Engineer: The target is UPF0235 protein KDB86_05025 from Actinomycetota: MRFTIRVKPRSKRPFVGGSWGQDTLIVSVAAPAVDGKANAAVVAALSEALNVTLRQVHIVAGHRVRIKLIEVLDPPADLAARISELLVAAR

The starting minibinder is: MSLTKEEEKQKRIARLERRLKGQKDDLEESQENLAEVSEKLIKAIKSGKVTEKIIKEFLNDVESVSDDLAQILYLKKELKQAKQ

Predicted starting complex, target first:
């Protein structure tokens, strides 16, 4: 299952929730944008928010930009519903 | 408007208001980050030690402020429409 996120780096209040446009999930992480540190933090944040393992979460495109294409392998049946809830969530 | 439709409308408004408040808090944070990295960049310029890393950090923090402002404008528009 694939979906788009937009990353907010350097956040003092990490959070997975809210939308950029209609369908792009916002992922706020403490890590800086440079290097692979933000990407590792994004995978960890999504694993926790979606209740999936780290190995299930992959960045398939956009490794160096804020807009990323995410794939969840072997997705649980409720994954689409969970993403829909997060898209409208507030801190 | 039925009670269910009015309840859904009020829930959407409340959700949008919470998101807008959170986005304004995010803007305060991103402004602080931009100020910090701007000082760092200016020091690097004066010392002749500008790196590609510091330039990218600066541009990234500019983008964070831009994103927060764009989201605030979007949420204000959504809130106005939801109240109609």
């Amino acid at each position: 299952m694939r979906f788009t996120i937009r990353v907010k780096p350097r956040s003092k209040r990490p959070f997975v929730g809210g939308s950029w446009g209609q369908d792009t999930l916002i992922v706020s992480v403490a890590a800086p944008a440079v290097d692979g540190k933000a990407n590792a933090a994004v995978v960890a944040a999504l694993s926790e928010a979606l209740n999936v393992t780290l190995r299930q979460v992959h960045i398939v495109a956009g490794h160096r930009v804020r807009i990323k294409l995410i794939e969840v392998l072997d997705p649980p049946a409720d994954l689409a519903a969970r993403i829909s809830e997060l898209l409208v969530a507030a801190r | 408007m039925s009670l269910t439709k009015e309840e859904e409308k009020q829930k959407r408004i409340a959700r949008l208001e919470r998101r807008l408040k959170g986005q304004k808090d995010d803007l305060e944070e991103s402004q602080e980050n931009l100020a910090e990295v701007s000082e760092k960049l200016i020091k690097a310029i004066k010392s002749g030690k500008v790196t590609e890393k510091i330039i990218k950090e600066f541009l990234n923090d500019v983008e964070s402020v831009s994103d927060d402002l764009a989201q605030i404008l979007y949420l204000k528009k959504e809130l106005k429409q939801a109240k109609q």

Analyst: All structures here are computed models, and all binding outcomes are predictions, not measurements.

Engineer: What does R15Q/Q23R, in the binder's first helix, do?

Analyst: Predicted affinity is about unchanged, so the starting design remains the incumbent. Gln15 only grazes target Val88, where arginine packed. Arg23 trades a hydrogen bond to target Lys8 for a like-charge encounter, perhaps offset by new contacts with target Gly21.

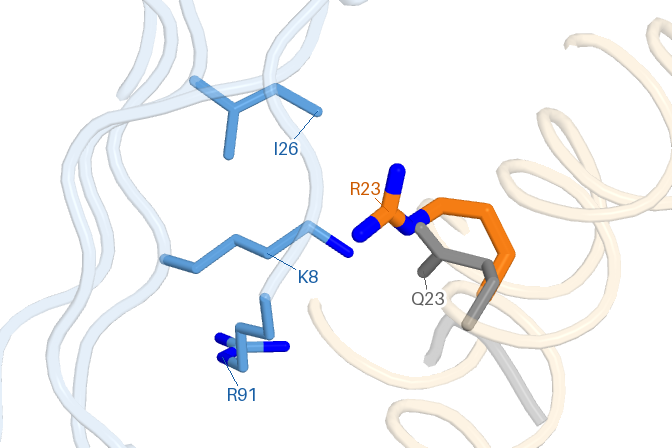
Q23R near target Lys8, Ile26 and Arg91, with the old side chain gray, the new orange and target residues blue. Each close-up shows one of several predicted models, with close polar atoms joined by dashes; only those that persist from model to model count as bonds in the text.

Engineer: And D25T/D68N, one replacement in each helix?

Analyst: Predicted binding holds level, and the incumbent stays. Salt bridges give way to Thr25 packing on target Arg13 and Asn68 hydrogen-bonding to target Lys8. Binder Glu29 picks up the bridge to Arg13, which may compensate.

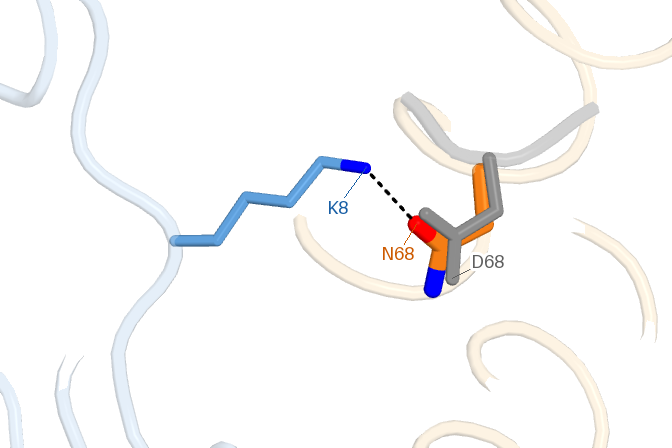
D68N beside target Lys8.

Engineer: What about R19F/Q23E/D61G?

Analyst: Predicted affinity decreases sharply, and the set is dropped. Binder Arg19 touched target Ser19 and Ala90, Gln23 bonded to target Lys8, and Asp61 bridged to target Arg10. The variant cannot be placed reliably, so its contacts offer no explanation, though glycine generally destabilizes helices.

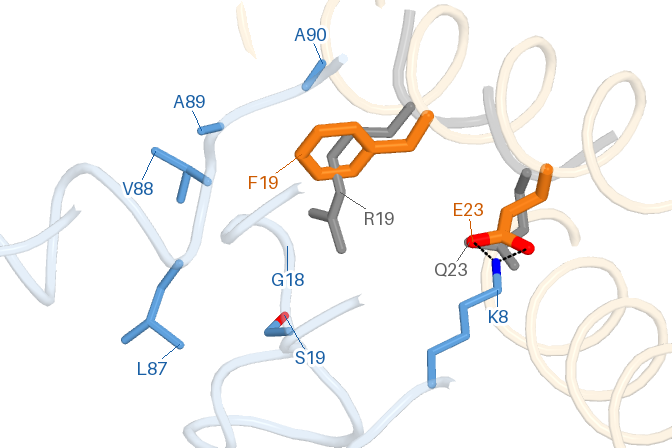
R19F/Q23E with target Lys8, Ser19 and Ala90.

Engineer: How does K53A/E63A/Q71K, all in the second helix, fare?

Analyst: It is predicted to impair binding and is set aside. Position 53 gives up a marginal touch on target Val34. Ala63 cannot form glutamate's salt bridges to target Arg6 and Arg66, while Lys71 keeps a bond to the target's Ser19 backbone but leaves Trp20. Binder Gln23 and Asp26 also release target Lys8, so the cause is unclear.

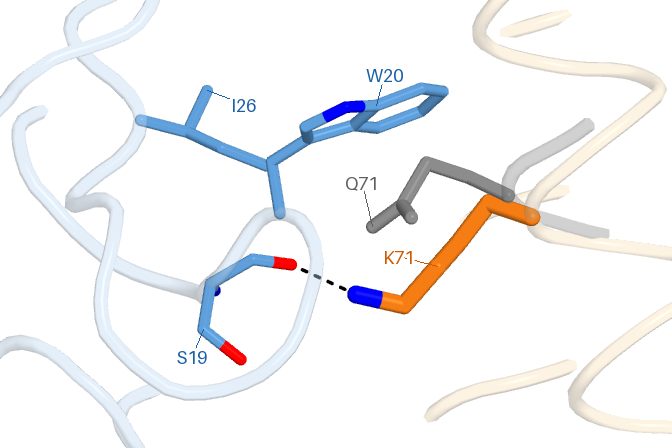
Q71K near target Ser19, Trp20 and Ile26.

Engineer: Next, D26E/E63N?

Analyst: Predicted affinity decreases steeply, leaving the incumbent in place. The longer Glu26 still bridges to target Lys8 and Arg91 but misses Arg13. Asn63 loses the bridges to target Arg6 and Arg66. Nearby hydrogen bonds also vanish, suggesting a disturbed polar network.

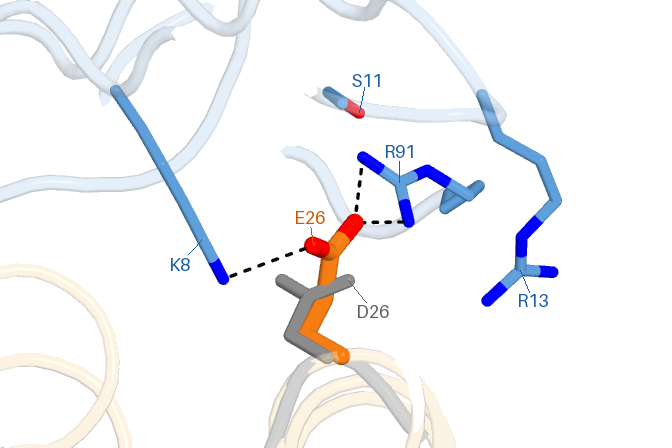
D26E among target Lys8, Arg13 and Arg91.

Engineer: What happens with K53R/N60S, in the second helix?

Analyst: The pair is predicted to improve binding and becomes the incumbent. Where lysine just brushed target Val34, Arg53 forms a salt bridge with target Asp35. Ser60 preserves asparagine's hydrogen bonds to target Arg66. The new bridge is a plausible cause, though neither replacement is tested alone.

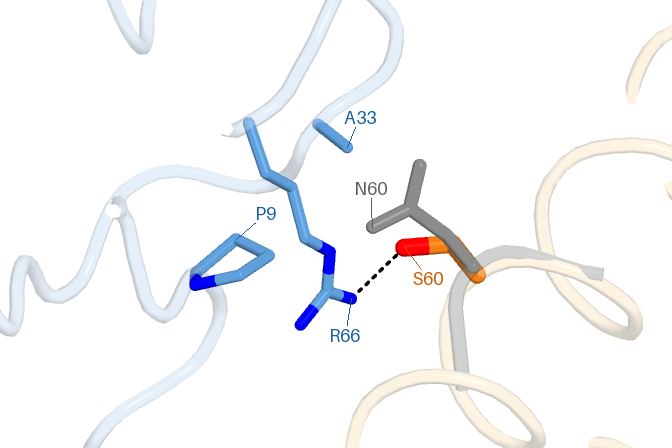
N60S near target Pro9, Ala33 and Arg66.

Engineer: And D67M/Q71M, farther along that helix?

Analyst: Predicted affinity decreases, so neither is kept. Met67 packs against target Arg6, Trp20 and Ile26 but forfeits aspartate's bridges to Arg6 and Arg66. Met71 stays on Trp20 without glutamine's bond to the target backbone. The added packing apparently cannot repay the polar losses.

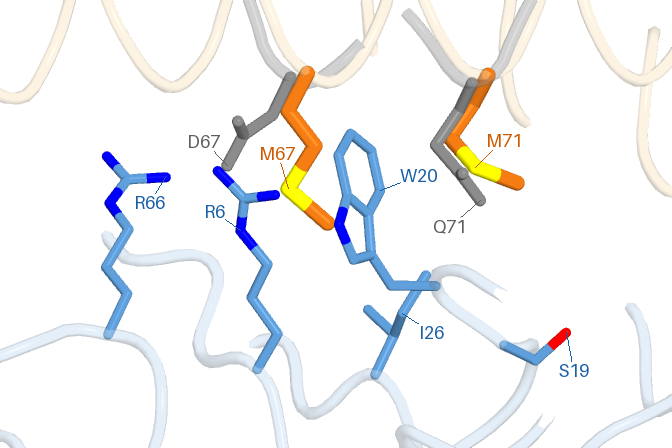
D67M/Q71M with target Arg6, Trp20, Ile26 and Arg66.

Engineer: What does E36Y/R53K/E57R give?

Analyst: A large decrease in predicted affinity, and the incumbent stands. Tyr36 and Lys53 lose the salt bridges to target Arg10 and Asp35, respectively. Position 57, formerly against target Val34, now sets an arginine beside Arg10. That target residue thus loses an acidic partner and gains a probably repulsive neighbor.

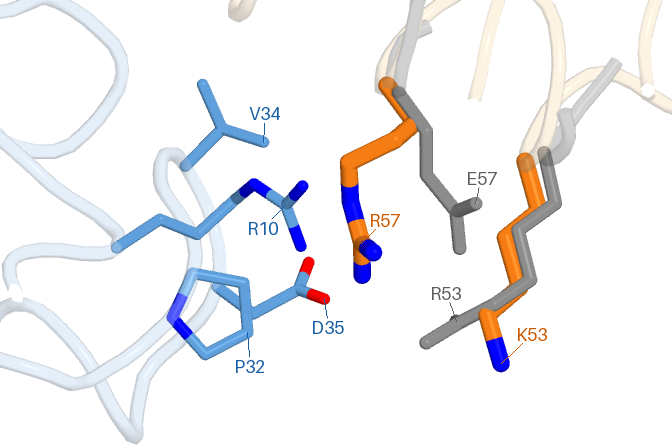
E57R and R53K near target Arg10, Val34 and Asp35.

Engineer: How about D25M/N33W/S64Y?

Analyst: These are predicted to impair binding and are discarded. Met25 abandons the bridge to target Arg13. Trp33 and Tyr64 pack around target Pro9, but the hydrogen bonds their predecessors made to target Arg10 and Arg66 disappear. Bulky rings may be poor substitutes for small polar groups here.

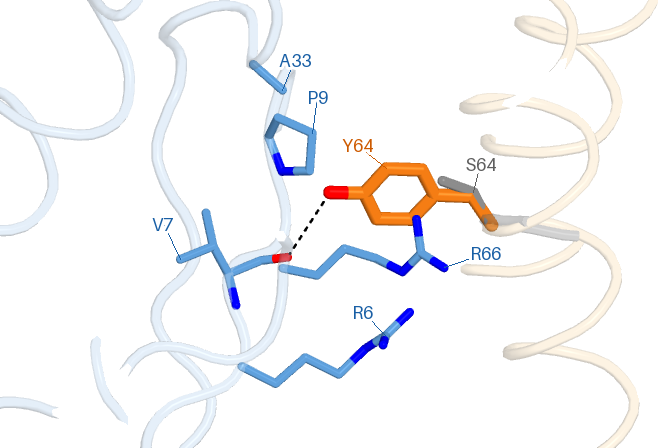
S64Y near target Pro9 and Arg66, with the old binder laid onto the new pose.

Engineer: And E63K/A70S, in the second helix?

Analyst: Predicted affinity hardly moves, so the incumbent continues. Ser70, like alanine, skims target Trp20. Lys63 still packs on target Arg66, but loses the salt bridges and brings positive charge near target Arg6. The contacts do not explain this tolerance, which cautions against blaming earlier decreases on position 63 alone.

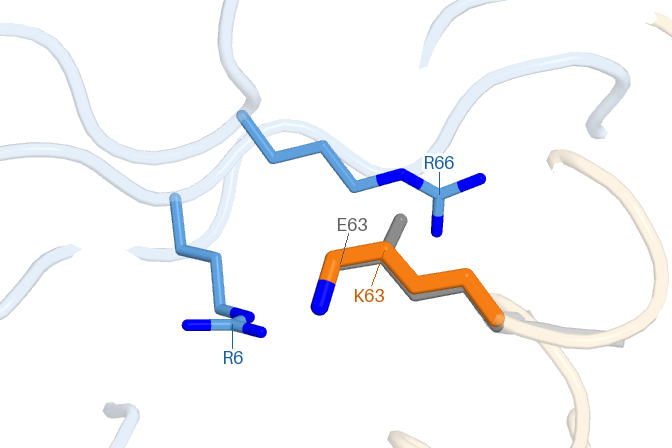
E63K beside target Arg6 and Arg66.

Engineer: What comes of R18M/R19Y/E63Q?

Analyst: Predicted affinity decreases, and the set is not adopted. Met18 packs on target Ala90, which arginine scarcely reached, and Tyr19 adds a bond to the target's Val88 backbone. However, binder Arg15 comes off Val88, and Gln63 lacks the bridges to target Arg6 and Arg66. No single culprit emerges.

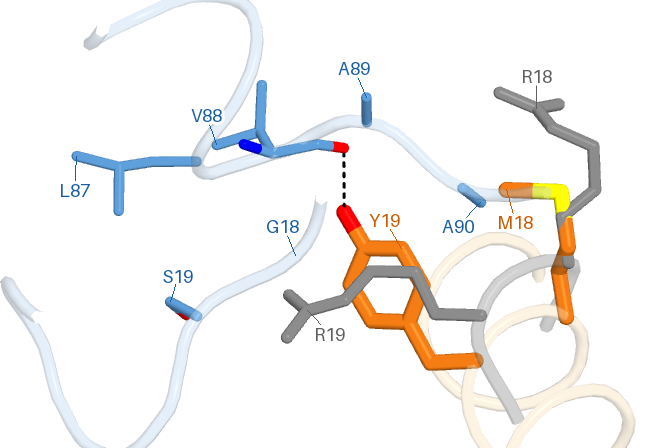
R19Y and R18M near target Val88 and Ala90.

Engineer: What about R19Q/E57Q, one in each helix?

Analyst: Predicted affinity increases, making this the incumbent. Gln19 lightly touches target Leu87 through Ala90, where arginine packed on Ala90, and Gln57 stays against target Val34. Binder Asp25 loses its bridge to target Arg13. These contacts do not explain the gain, although removing an arginine might ease repulsion from this positively charged target surface.

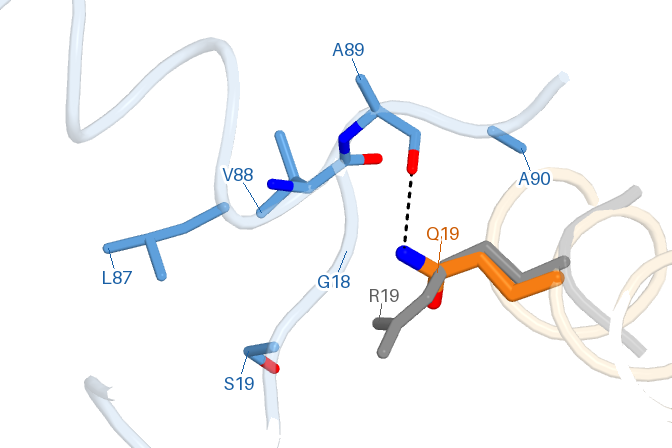
R19Q beside target Leu87, Val88, Ala89 and Ala90.

Engineer: How does D25N/N33L, in the first helix, compare?

Analyst: Predicted binding is essentially the same, and the incumbent is retained. Position 25 gives up only a faint touch on target Arg13. Leu33 packs on target Arg10 without asparagine's hydrogen bonds, so those seem dispensable, at least with a modestly sized replacement.

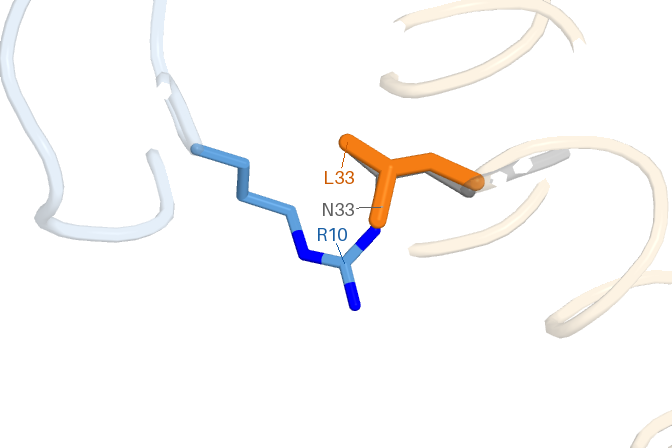
N33L against target Arg10.

Engineer: And R15V/S60D/D67V?

Analyst: That is predicted to impair binding severely and is rejected. Val15 still packs on target Val88, and Asp60 gains a bridge to target Arg66. Val67 touches target Arg6 and Trp20 but, like methionine earlier, cannot pair with the arginines. Lost charge at 67 may contribute, as may valine's poor fit in helices.

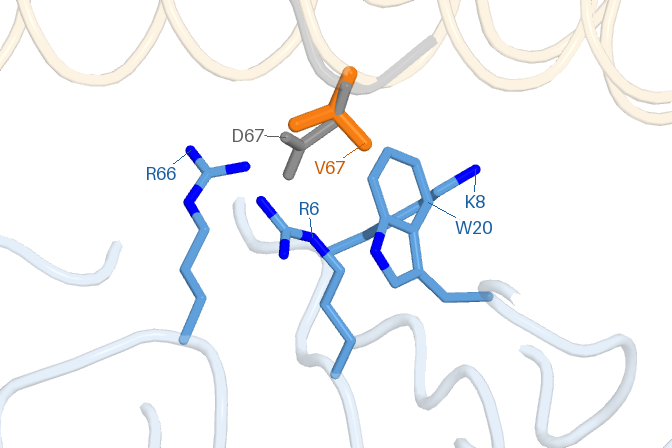
D67V among target Arg6, Lys8, Trp20 and Arg66.

Engineer: What does E36K/Q57R do?

Analyst: Predicted affinity decreases, so the incumbent holds. Lys36 exchanges a bridge to target Arg10 for proximity to target Lys12. Arg57 leaves target Val34 and again approaches Arg10. Both put positive charge beside positive charge, making repulsion a likely explanation.

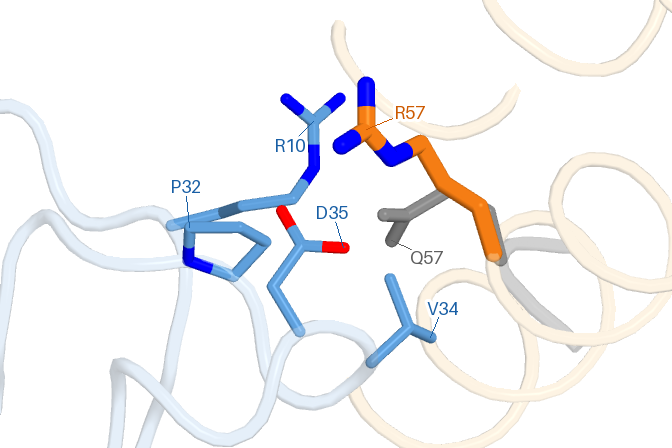
Q57R near target Arg10, Val34 and Asp35.

Engineer: And R18M/E29N/Q71L?

Analyst: The combination is predicted to improve binding and takes over as incumbent. Met18 again packs on target Ala90. Asn29 shifts glutamate's hydrogen bond from the target's Lys12 backbone to that of Arg10. Leu71 gives up the bond to target Ser19 but packs on Ile26 as well as Trp20, a hydrophobic patch suited to leucine. Binder Asp25 regains its bridge to target Arg13. The credit cannot be divided.

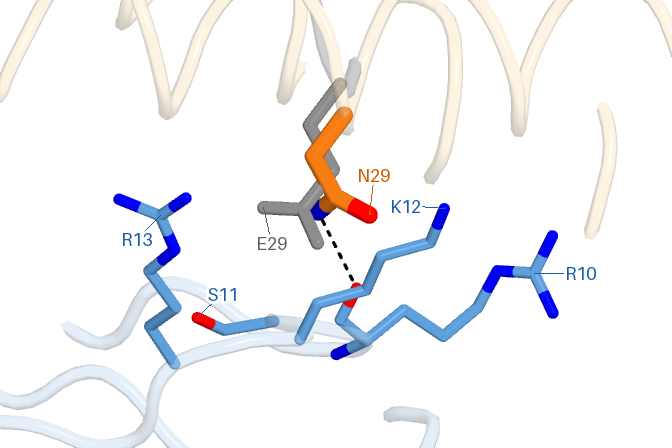
E29N beside target Arg10, Ser11, Lys12 and Arg13.

Engineer: Which design is best overall?

Analyst: This one, carrying R18M/R19Q/E29N/K53R/E57Q/N60S/Q71L. Its interface is confidently modeled, and its predicted affinity is far above the starting design's: MSLTKEEEKQKRIARLEMQLKGQKDDLENSQENLAEVSEKLIKAIKSGKVTERIIKQFLSDVESVSDDLALILYLKKELKQAKQ

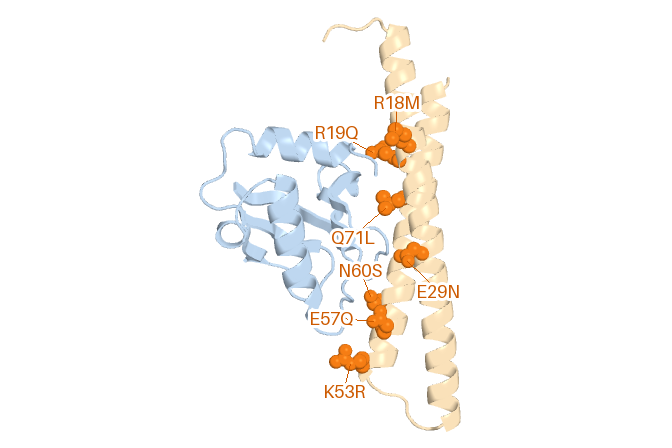
The final complex, with the target pale blue, the binder pale orange and side chains differing from the start as orange spheres.

Engineer: What does this target want from a binder?

Analyst: The predictions favor an acidic and polar face against its arginines and lysines. Binder Asp26 pairs with target Lys8 and Arg91, Glu32 with Lys12, Asp61 with Arg10, and Asp67 with Arg6 and Arg66. Binder Glu63 joins that last group, though it tolerates lysine in one trial. Small polar side chains at binder positions 29, 33, 60 and 64 supply hydrogen bonds around target Arg10 and Arg66.

At the edges, the predictions favor binder Met18 and Gln19 on target Ala90, Gln57 on Val34, and Leu71 on Trp20 and Ile26. Binder Arg53 accompanies a predicted gain, but its bridge to target Asp35 is not evident in the final model.

They disfavor arginine at binder position 57, losing the acid at 36, hydrophobic residues at 67, and aromatic rings at 19, 33 or 64. Since every trial combines replacements, these preferences remain inferences.